Client: The target is the bacterial large ribosomal subunit protein bL12: MADNKKKPEITLDAKLQKIADQIEKLTVVEVADLAKYLEEKFGVSAMPMIAAQAGTTAPAKAGEEAPTEEKTAFNVVLTASGDKKLAVIKAVRELRQDLGLMDAKKMVETPPQELLTGVKKPEAEEAKKKLEEAGATVELK

The starting antibody Fv, numbered sequentially along each chain, is: VH: QVQLQESGPGLVKPSETLSLTCSISGVSISDADNSWIRQSPGKGLEWIGYIYYDVTTTYNPSLKSRLTISVDTSKNQFSLKITSVTAADTAVYYCASERLVEDQLEEYWGQGTPVTVSS VL: EIVLTQSPATLSVSPGGRASLSCRASQSIDDDLSWYQQKPGQAPRLVIYGDSDRATDISPRFSGSRSGTDFNLTISRMQSGDFAVYFCQQRKGGPWTFGQGTKLEIK

Here is the predicted structure of the unmutated complex.
């Protein structure tokens, strides 16, 4: 009947929980097909999350494994600007197109500065790469 | 030597489009904030907006829906269009370009061009 | 909108004298205050930015200062080329606004 199998759910947004519930109803073949479709569409491995939901014991079950310690959202923090301030200012303004010239200069001159907040890992790493190519020191937090 | 020069019609009819061009010589238009400013007896100096590469910034709500600032890097020019003009848009219009050079702000202005909105 | 109030509206100073122009912001703008000089028939020219940094080729006779939301431009040893209208401008909040100007004229 209602199988209150006892495990407190991992904390998910309601939107994500609905998706998880639907995936749980799929057969193993259907999950495999969905995983293949997503992999082809995005060209990268989005599969660990879906596979964890459909083909393996849920990570929330025991809490012993901490796959969620790999963050899904990152802050890009400028910690030092180096000697090439103009290049860093340009890179900052490419990431933050809302910044005026003097606002960007001020941020670059007064680290630490949080340039991006709550972005996904690919975006965070691309931003870090761009800033480091300009000569800055950057942390993802 | 850096020079900016505004060009465009000095008289525009109400409800039509004001259109101006700023030509920059002596420096590339790239890596700079390229601005339009106007000055009128009624409102004094008003910073209309600026463009950095192809990203426009303006905060004036009465202009935001009527304003287009664009850039032509091949001609080293940027332009201003204000649609649906009224007498309130009568002013001397200036273009300006500012950039950082060795941690110093450099700012250059055109001579200004008067624009009258009148029938 | 951030209002900048300049005082006095007109200031008369003898050549060789010292001028002090005031600009007050309606709210905090940090150091985001610039000073412009405008002579008749000419575009404004940047004199001071960041409340105290002199623009390129500006004489050290020009200095800017801030106390809270009160900003001052000081011009020492006034020369004939210094008599003009001076505007302050803030860039802390949009829209970027100017003061109404102070006319600096020969006494």
């Amino acid at each position: 009947m209602a199988d209150n199998k006892k495990k407190p759910e991992i904390t998910l947004d309601a939107k994500l929980q609905k998706i998880a519930d639907q995936i749980e109803k799929l057969t193993v073949v259907e999950v495999a097909d969905l995983a293949k479709y997503l992999e082809e569409k995005f060209g990268v491995s989005a599969m660990p999350m879906i596979a964890a939901q459909a083909g393996t014991t849920a990570p929330a079950k025991a809490g012993e494994e901490a796959p969620t310690e790999e963050k899904t959202a990152f802050n890009v923090v400028l910690t030092a600007s180096g000697d090439k301030k103009l290049a860093v200012i340009k890179a900052v303004r490419e990431l933050r197109q809302d910044l005026g010239l003097m606002d960007a200069k001020k941020m670059v001159e007064t680290p630490p500065q949080e340039l991006l907040t709550g972005v996904k890992k690919p975006e965070a790493e691309e931003a870090k790469k761009k800033l480091e190519e300009a000569g800055a020191t950057v942390e993802l937090k | 030597q850096v020079q900016l020069q505004e060009s465009g019609p000095g008289l525009v009819k109400p409800s039509e489009t004001l259109s101006l061009t700023c030509s920059i010589s002596g420096v590339s238009i790239s890596d700079a904030d390229n601005s339009w400013i106007r000055q009128s007896p009624g409102k004094g100096l008003e910073w209309i907006g600026y463009i950095y590469y192809d990203v426009t910034t303006t905060y004036n709500p009465s202009l935001k829906s009527r304003l287009t600032i664009s850039v032509d890097t091949s001609k080293n020019q940027f332009s201003l269009k204000i649609t649906s003009v009224t007498a309130a848009d009568t002013a001397v219009y200036y273009c300006a370009s500012e950039r950082l050079v060795e941690d110093q702000l450099e700012e250059y202005w055109g001579q200004g061009t008067p624009v009258t909105v009148s029938s | 909108e951030i209002v900048l109030t300049q005082s006095p509206a007109t200031l008369s100073v003898s050549p060789g004298g010292r001028a002090s122009l005031s600009c007050r912001a309606s709210q905090s703008i940090d150091d985001d205050l610039s000073w412009y000089q405008q002579k008749p028939g000419q575009a404004p020219r940047l004199v001071i930015y960041g409340d105290s940094d002199r623009a390129t080729d500006i004489s050290p006779r020009f200095s800017g200062s801030r106390s809270g939301t009160d900003f001052n431009l000081t011009i020492s040893r006034m020369q004939s080329g210094d008599f003009a209208v001076y505007f302050c401008q803030q860039r802390k909040g949009g829209p970027w606004t100017f003061g109404q100007g102070t006319k600096l004229e020969i006494k």

Consultant: Every structure and outcome here comes from prediction, with no binding ever measured.

Client: What does heavy-chain p.Asp33Glu/p.Arg99Met/p.Leu100Glu/p.Asp103Ala do? Asp33 bonds to target Arg93 and the Leu101 backbone, and Asp103 pairs with target Lys85. Arg99 grazes target Leu101, while Leu100 rests against target Leu86, Leu101 and Lys105.

Consultant: It brings a large predicted loss, with no reliable placement. Putting charge into a hydrophobic contact while disturbing salt bridges is probably too much.

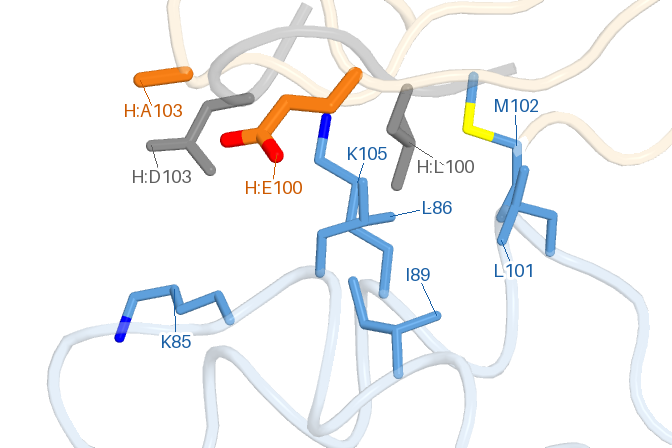
Heavy-chain p.Leu100Glu/p.Asp103Ala by target Lys85, Leu86 and Leu101, with old side chains gray, new ones orange and the target blue. Dashes in these pictures mark polar contacts in a single prediction; only those that persist from model to model count as bonds in the text.

Client: And heavy-chain p.Ala32Phe/p.Tyr52Gly/p.Arg99Leu/p.Val101Pro? Tyr52 leans on target Arg93 and Arg99 skims target Leu101; the others make no lasting contact.

Consultant: This mutant is predicted to bind far more weakly, and its position is uncertain. Glycine and proline may distort the binding loops.

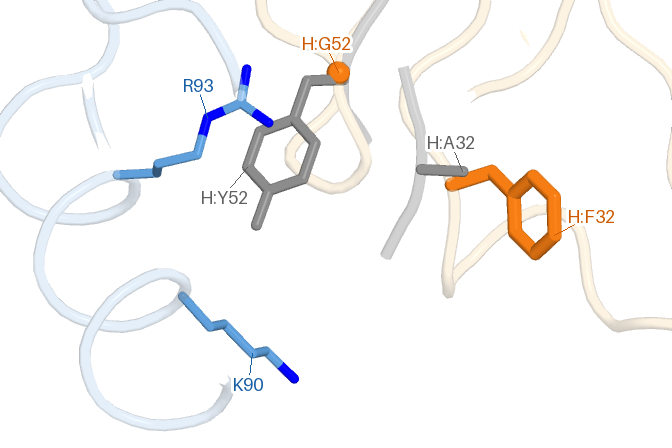
Heavy-chain p.Ala32Phe/p.Tyr52Gly, overlaid on the parent's pose, near target Lys90 and Arg93.

Client: Next is heavy-chain p.Tyr53Asn/p.Thr57Ile/p.Leu105Ile with light-chain p.Asp32Lys. Tyr53 brushes target Lys90, Thr57 is free, and Leu105 meets target Met102. Asp32 pairs with target Lys106 but lies near target Asp103.

Consultant: A predicted gain makes this the parent. The pose shifts: light-chain Lys32 pairs with target Asp103, and light-chain Arg91 reaches target Met102. Heavy-chain Ile105 adds target Leu101, Ile57 grazes target Gln97, and Asn53 is free. Turning repulsion into attraction plausibly helps, though no edit is isolated.

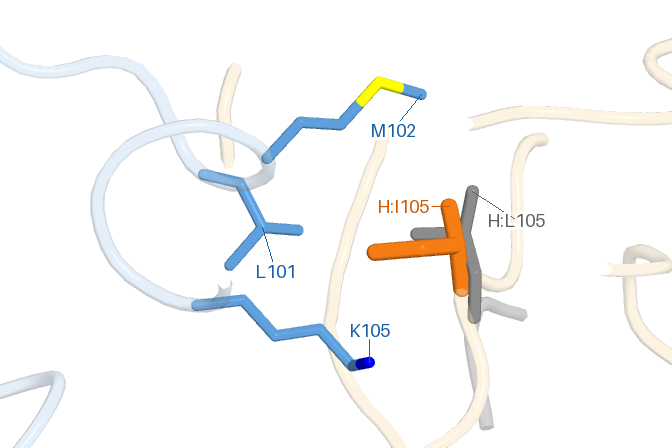
Heavy-chain p.Leu105Ile beside target Leu101, Met102 and Lys105.

Client: What about heavy-chain p.Val55Thr with light-chain p.Arg91Thr? They contact target Gln97 and Met102, respectively.

Consultant: Predicted binding is about level, so the parent stays. In a shifted pose, heavy-chain Thr55 lets go, while light-chain Thr91 hydrogen-bonds to target Asp103. New light-chain contacts with target Lys106 may offset lost salt bridges to target Lys90 and Asp103.

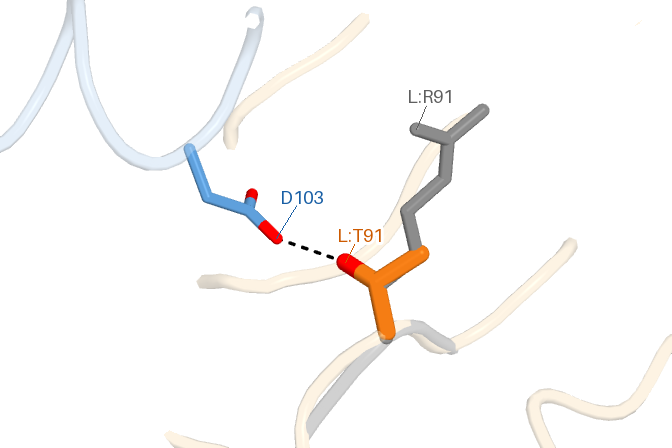
Light-chain p.Arg91Thr near target Asp103, with the parent overlaid on the new pose.

Client: How about heavy-chain p.Tyr52Leu/p.Glu98Leu? Tyr52 lies against target Arg93, and Glu98 just reaches target Leu101 and Met102.

Consultant: The pair is computed to be favorable and is carried forward. Leu52 settles on target Gly100, and Leu98 on target Leu101 and Met102, a nonpolar patch that probably prefers leucine to a charge. As the pose moves, heavy-chain Asn53, Thr56 and Leu100 gain target Arg93, the Gln97 backbone and Ile89, respectively, although the bridge to target Lys85 goes.

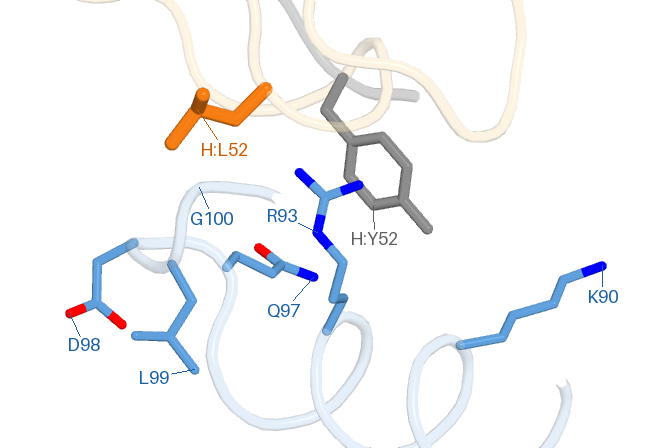
Heavy-chain p.Tyr52Leu near target Arg93 and Gly100.

Client: Now take heavy-chain p.Leu98Trp/p.Leu100Ile with light-chain p.Lys32Tyr/p.Tyr49Glu. Both leucines cover the patch around target Leu101. Lys32 pairs with target Asp103, and Tyr49 touches target Met102 and hydrogen-bonds to target Lys105.

Consultant: The predicted loss is large. The pose shifts, heavy-chain Trp98 loses target Leu101, and heavy-chain Ile100 loses target Lys105. Light-chain Tyr32 and Glu49 stay in contact but forfeit the salt bridge and hydrogen bond. Both shape and polar pairing seem to suffer.

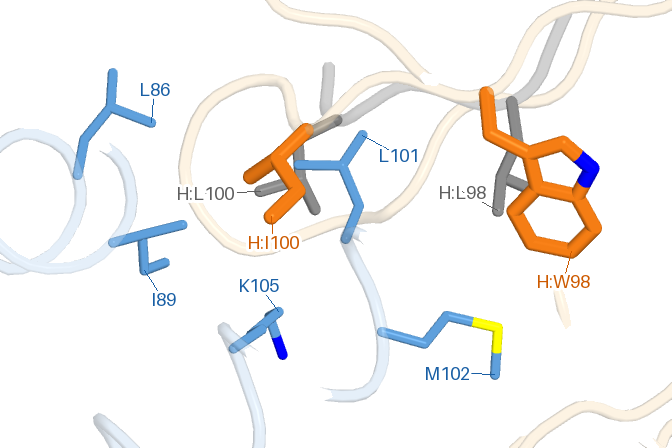
Heavy-chain p.Leu98Trp/p.Leu100Ile around target Leu101 and Met102, with the parent overlaid on the new pose.

Client: And heavy-chain p.Thr56Ile with light-chain p.Asp31Glu/p.Ser34Arg/p.Arg91Asn? Thr56 bonds to the target Gln97 backbone, and Asp31 pairs with target Lys106. Ser34 grazes target Met102, which Arg91 contacts more fully.

Consultant: It is predicted to bind more weakly. Heavy-chain Ile56 and light-chain Glu31 still touch their partners but lose the polar bonds, a likely cost. Light-chain Arg34 takes up target Met102 as Asn91 withdraws, and heavy-chain Leu98 loses target Leu101.

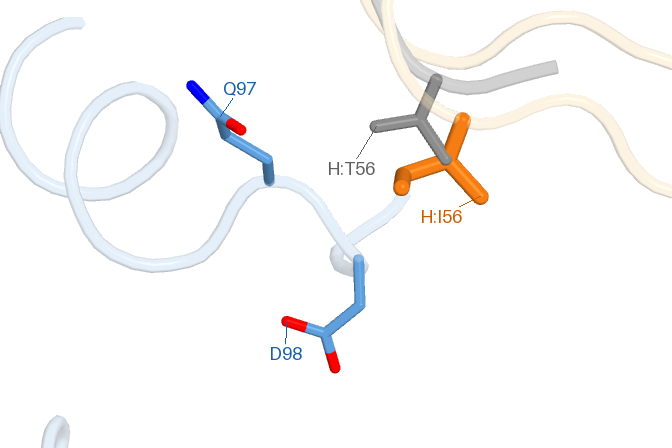
Heavy-chain p.Thr56Ile beside target Gln97 and Asp98.

Client: What of heavy-chain p.Val55Tyr/p.Leu100Ile with light-chain p.Arg91Trp? Val55 meets target Gln97, Leu100 spans target Leu86, Ile89, Leu101 and Lys105, and Arg91 meets target Met102.

Consultant: That is computed to be unfavorable. Heavy-chain Tyr55 keeps its contact and light-chain Trp91 adds target Asp103 and Lys106, but heavy-chain Ile100 loses target Leu86 and heavy-chain Ile105 loses target Leu101. Isoleucine's earlier branching may fit position 100 poorly.

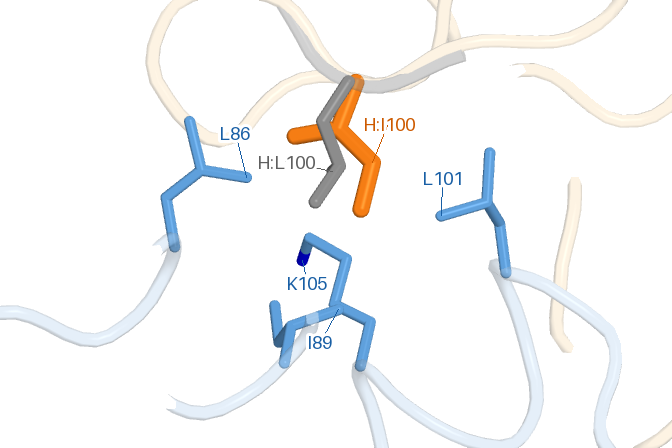
Heavy-chain p.Leu100Ile among target Leu86, Ile89, Leu101 and Lys105.

Client: Then heavy-chain p.Asp33Glu/p.Thr56Leu? Asp33 pairs with target Arg93, touches target Gly100 and bonds to the target Leu101 backbone. Thr56 bonds to the target Gln97 backbone.

Consultant: The result is a predicted loss, despite new bonds to target Lys105 and Lys106 elsewhere. Glu33 merely touches target Leu101, and Leu56 disengages. Glutamate keeps the charge but may be too long for this spot.

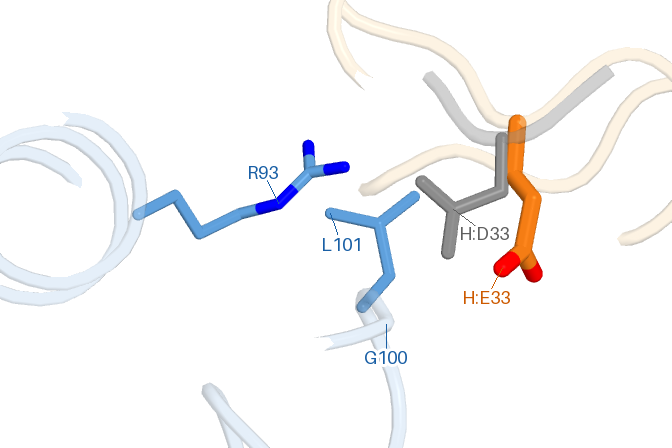
Heavy-chain p.Asp33Glu near target Arg93, Gly100 and Leu101.

Client: What happens with heavy-chain p.Leu100Tyr/p.Ile105Ala? Both residues touch target Leu101 and Lys105; Leu100 also reaches target Leu86 and Ile89, and Ile105 target Met102.

Consultant: Predicted binding is far weaker, and no dependable pose emerges. Tyrosine may crowd the hydrophobic patch while alanine leaves a gap.

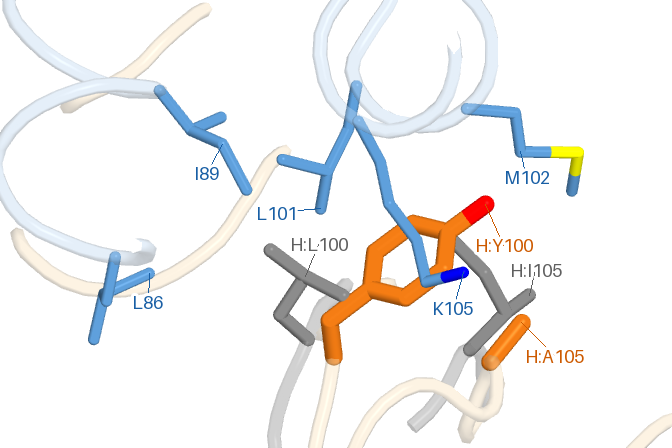
Heavy-chain p.Leu100Tyr/p.Ile105Ala by target Leu86, Leu101 and Met102.

Client: Consider heavy-chain p.Asp31Asn/p.Leu52Val/p.Val55Thr with light-chain p.Lys32Asn. Asp31 and Lys32 pair with target Lys90 and Asp103, while Leu52 and Val55 touch target Gly100 and Gln97.

Consultant: This one is predicted to bind more weakly. Heavy-chain Val52 adds target Leu99, but Asn31 and Thr55 only skim the target. Light-chain Asn32 hydrogen-bonds to target Lys106, which probably cannot repay the lost salt bridges.

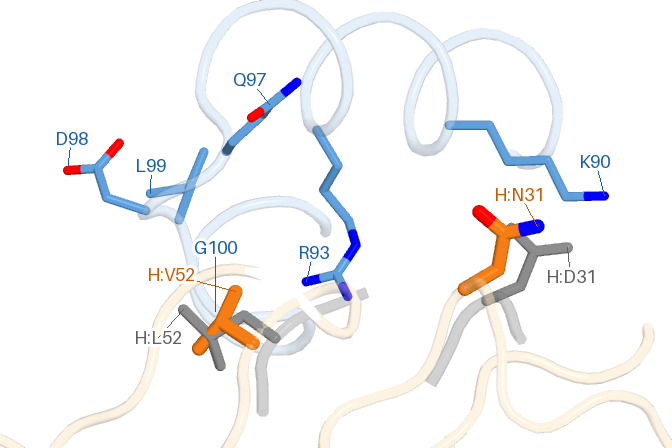
Heavy-chain p.Asp31Asn/p.Leu52Val near target Lys90, Arg93, Leu99 and Gly100.

Client: And heavy-chain p.Leu98Glu/p.Arg99Leu? Leu98 lies on target Leu101 and Met102, and Arg99 brushes target Leu101.

Consultant: The pair is computed to be unfavorable, though the contacts persist. Returning a charge to the nonpolar patch may be costly, but the edit at 99 could also contribute.

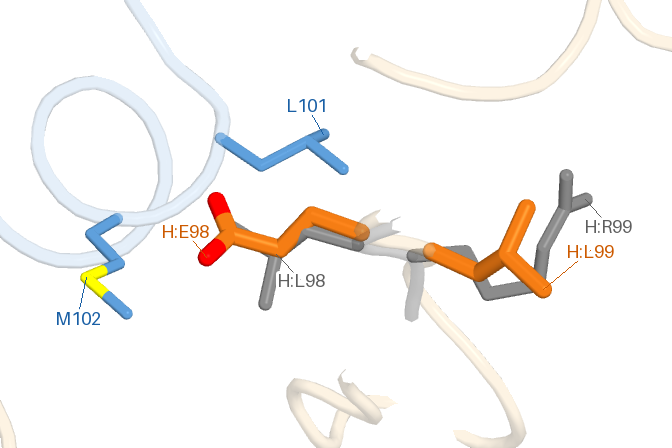
Heavy-chain p.Leu98Glu/p.Arg99Leu beside target Leu101 and Met102.

Client: How does heavy-chain p.Asp33Ser/p.Asn53Arg fare? Both residues contact target Arg93, and Asp33 also holds the target Leu101 backbone.

Consultant: There is a large predicted loss, with no trustworthy placement. Removing an acid and adding a positive charge beside target Arg93 likely turns attraction into repulsion.

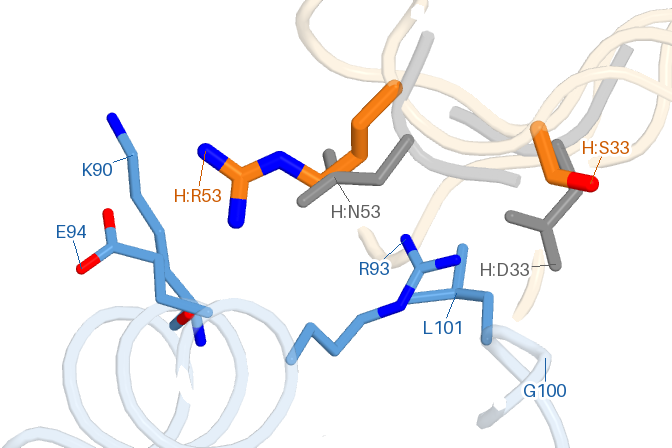
Heavy-chain p.Asp33Ser/p.Asn53Arg, overlaid on the parent's pose, near target Arg93 and Leu101.

Client: What about heavy-chain p.Asp54Thr with light-chain p.Asp53Asn/p.Gly94Ile? None of these residues steadily touches the target.

Consultant: The mutant is predicted to bind more tightly and becomes the parent. The new residues make no lasting contact either, so the contacts don't explain the gain.

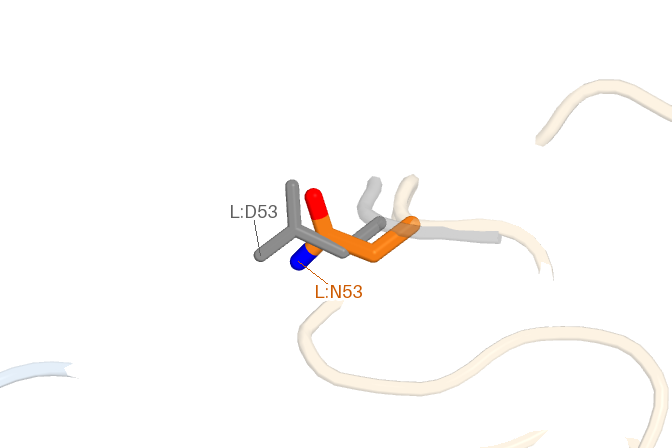
Light-chain p.Asp53Asn, with no target residue close enough to draw.

Client: Next is heavy-chain p.Asp31Phe/p.Leu52Arg with light-chain p.Asp31Leu/p.Ser34Asn. The heavy-chain and light-chain aspartates pair with target Lys90 and Lys106, respectively. Leu52 touches target Gly100, and Ser34 grazes target Met102.

Consultant: It gives a predicted loss. Heavy-chain Arg52 bonds to the target Asp98 backbone and light-chain Asn34 meets target Met102, but both new residues at 31 only brush the target. Their missing salt bridges probably outweigh the additions.

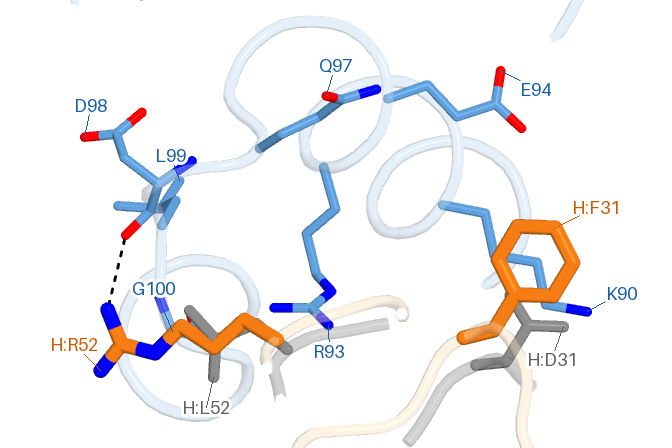
Heavy-chain p.Asp31Phe/p.Leu52Arg near target Lys90, Arg93, Asp98 and Gly100.

Client: And heavy-chain p.Asn53Asp/p.Ile105Leu? Asn53 now just skims target Arg93, and Ile105 contacts target Leu101, Met102 and Lys105.

Consultant: Predicted binding hardly changes, and the parent is kept. Asp53 forms no salt bridge, and both Leu105 and heavy-chain Leu100 lose target Leu101. Position 105 seems to tolerate either isomer.

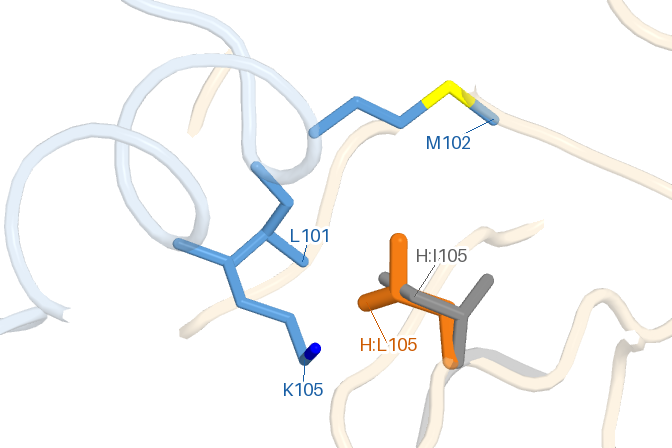
Heavy-chain p.Ile105Leu beside target Leu101, Met102 and Lys105.

Client: What of heavy-chain p.Asp31Tyr/p.Asp33Glu with light-chain p.Asp31Glu? These aspartates pair with target Lys90, Arg93 and Lys106, in that order.

Consultant: The mutant is predicted to bind far more weakly. All those bridges vanish, as does the hold on target Gln97, though heavy-chain Glu33 keeps the bond to the target Leu101 backbone. Side-chain length apparently matters alongside charge.

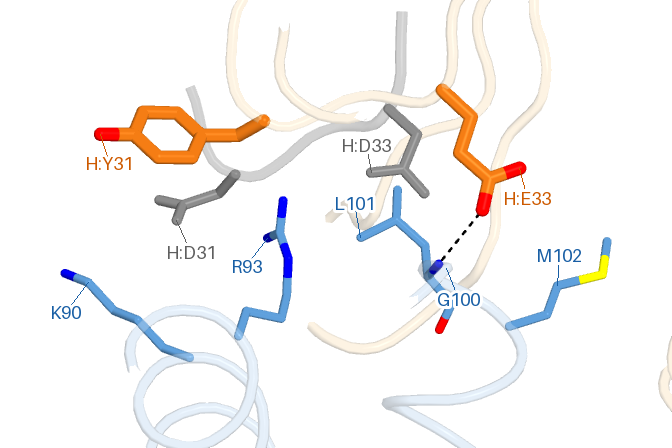
Heavy-chain p.Asp31Tyr/p.Asp33Glu near target Lys90, Arg93 and Leu101.

Client: Which design is best overall?

Consultant: The one with heavy-chain p.Tyr52Leu/p.Tyr53Asn/p.Asp54Thr/p.Thr57Ile/p.Glu98Leu/p.Leu105Ile and light-chain p.Asp32Lys/p.Asp53Asn/p.Gly94Ile. Its interface is confidently modelled, and it is predicted to bind far more tightly than the start: VH: QVQLQESGPGLVKPSETLSLTCSISGVSISDADNSWIRQSPGKGLEWIGYILNTVTITYNPSLKSRLTISVDTSKNQFSLKITSVTAADTAVYYCASLRLVEDQIEEYWGQGTPVTVSS VL: EIVLTQSPATLSVSPGGRASLSCRASQSIDDKLSWYQQKPGQAPRLVIYGDSNRATDISPRFSGSRSGTDFNLTISRMQSGDFAVYFCQQRKGIPWTFGQGTKLEIK

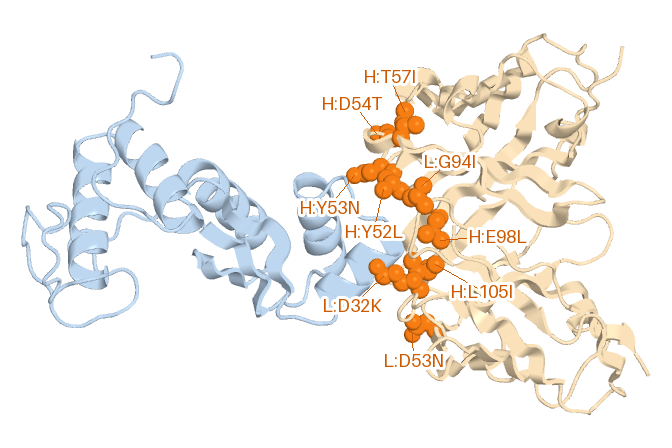
The final complex, with the target pale blue, the binder pale orange and the changed side chains as orange spheres.

Client: So what does this target want from a binder?

Consultant: The predictions favor aliphatic side chains over target Leu86, Ile89, Leu101 and Met102: leucine at heavy-chain 98 and 100, and isoleucine or leucine at 105. Light-chain Tyr49 and Arg91 also cover target Met102.

Around that patch they favor matched charges: heavy-chain Asp31 and Asp33 for target Lys90 and Arg93, light-chain Asp31 for target Lys106, and light-chain Lys32 for target Asp103. Heavy-chain Leu52, Val55 and Thr56 hold the target loop from Gln97 to Gly100, with threonine supplying a hydrogen bond to its backbone.

They disfavor acidic or bulky aromatic residues at heavy-chain 98 and 100, glutamate in place of the bridging aspartates, and positive charge facing target Arg93. Since the edits all came in groups, each single-position preference remains an inference.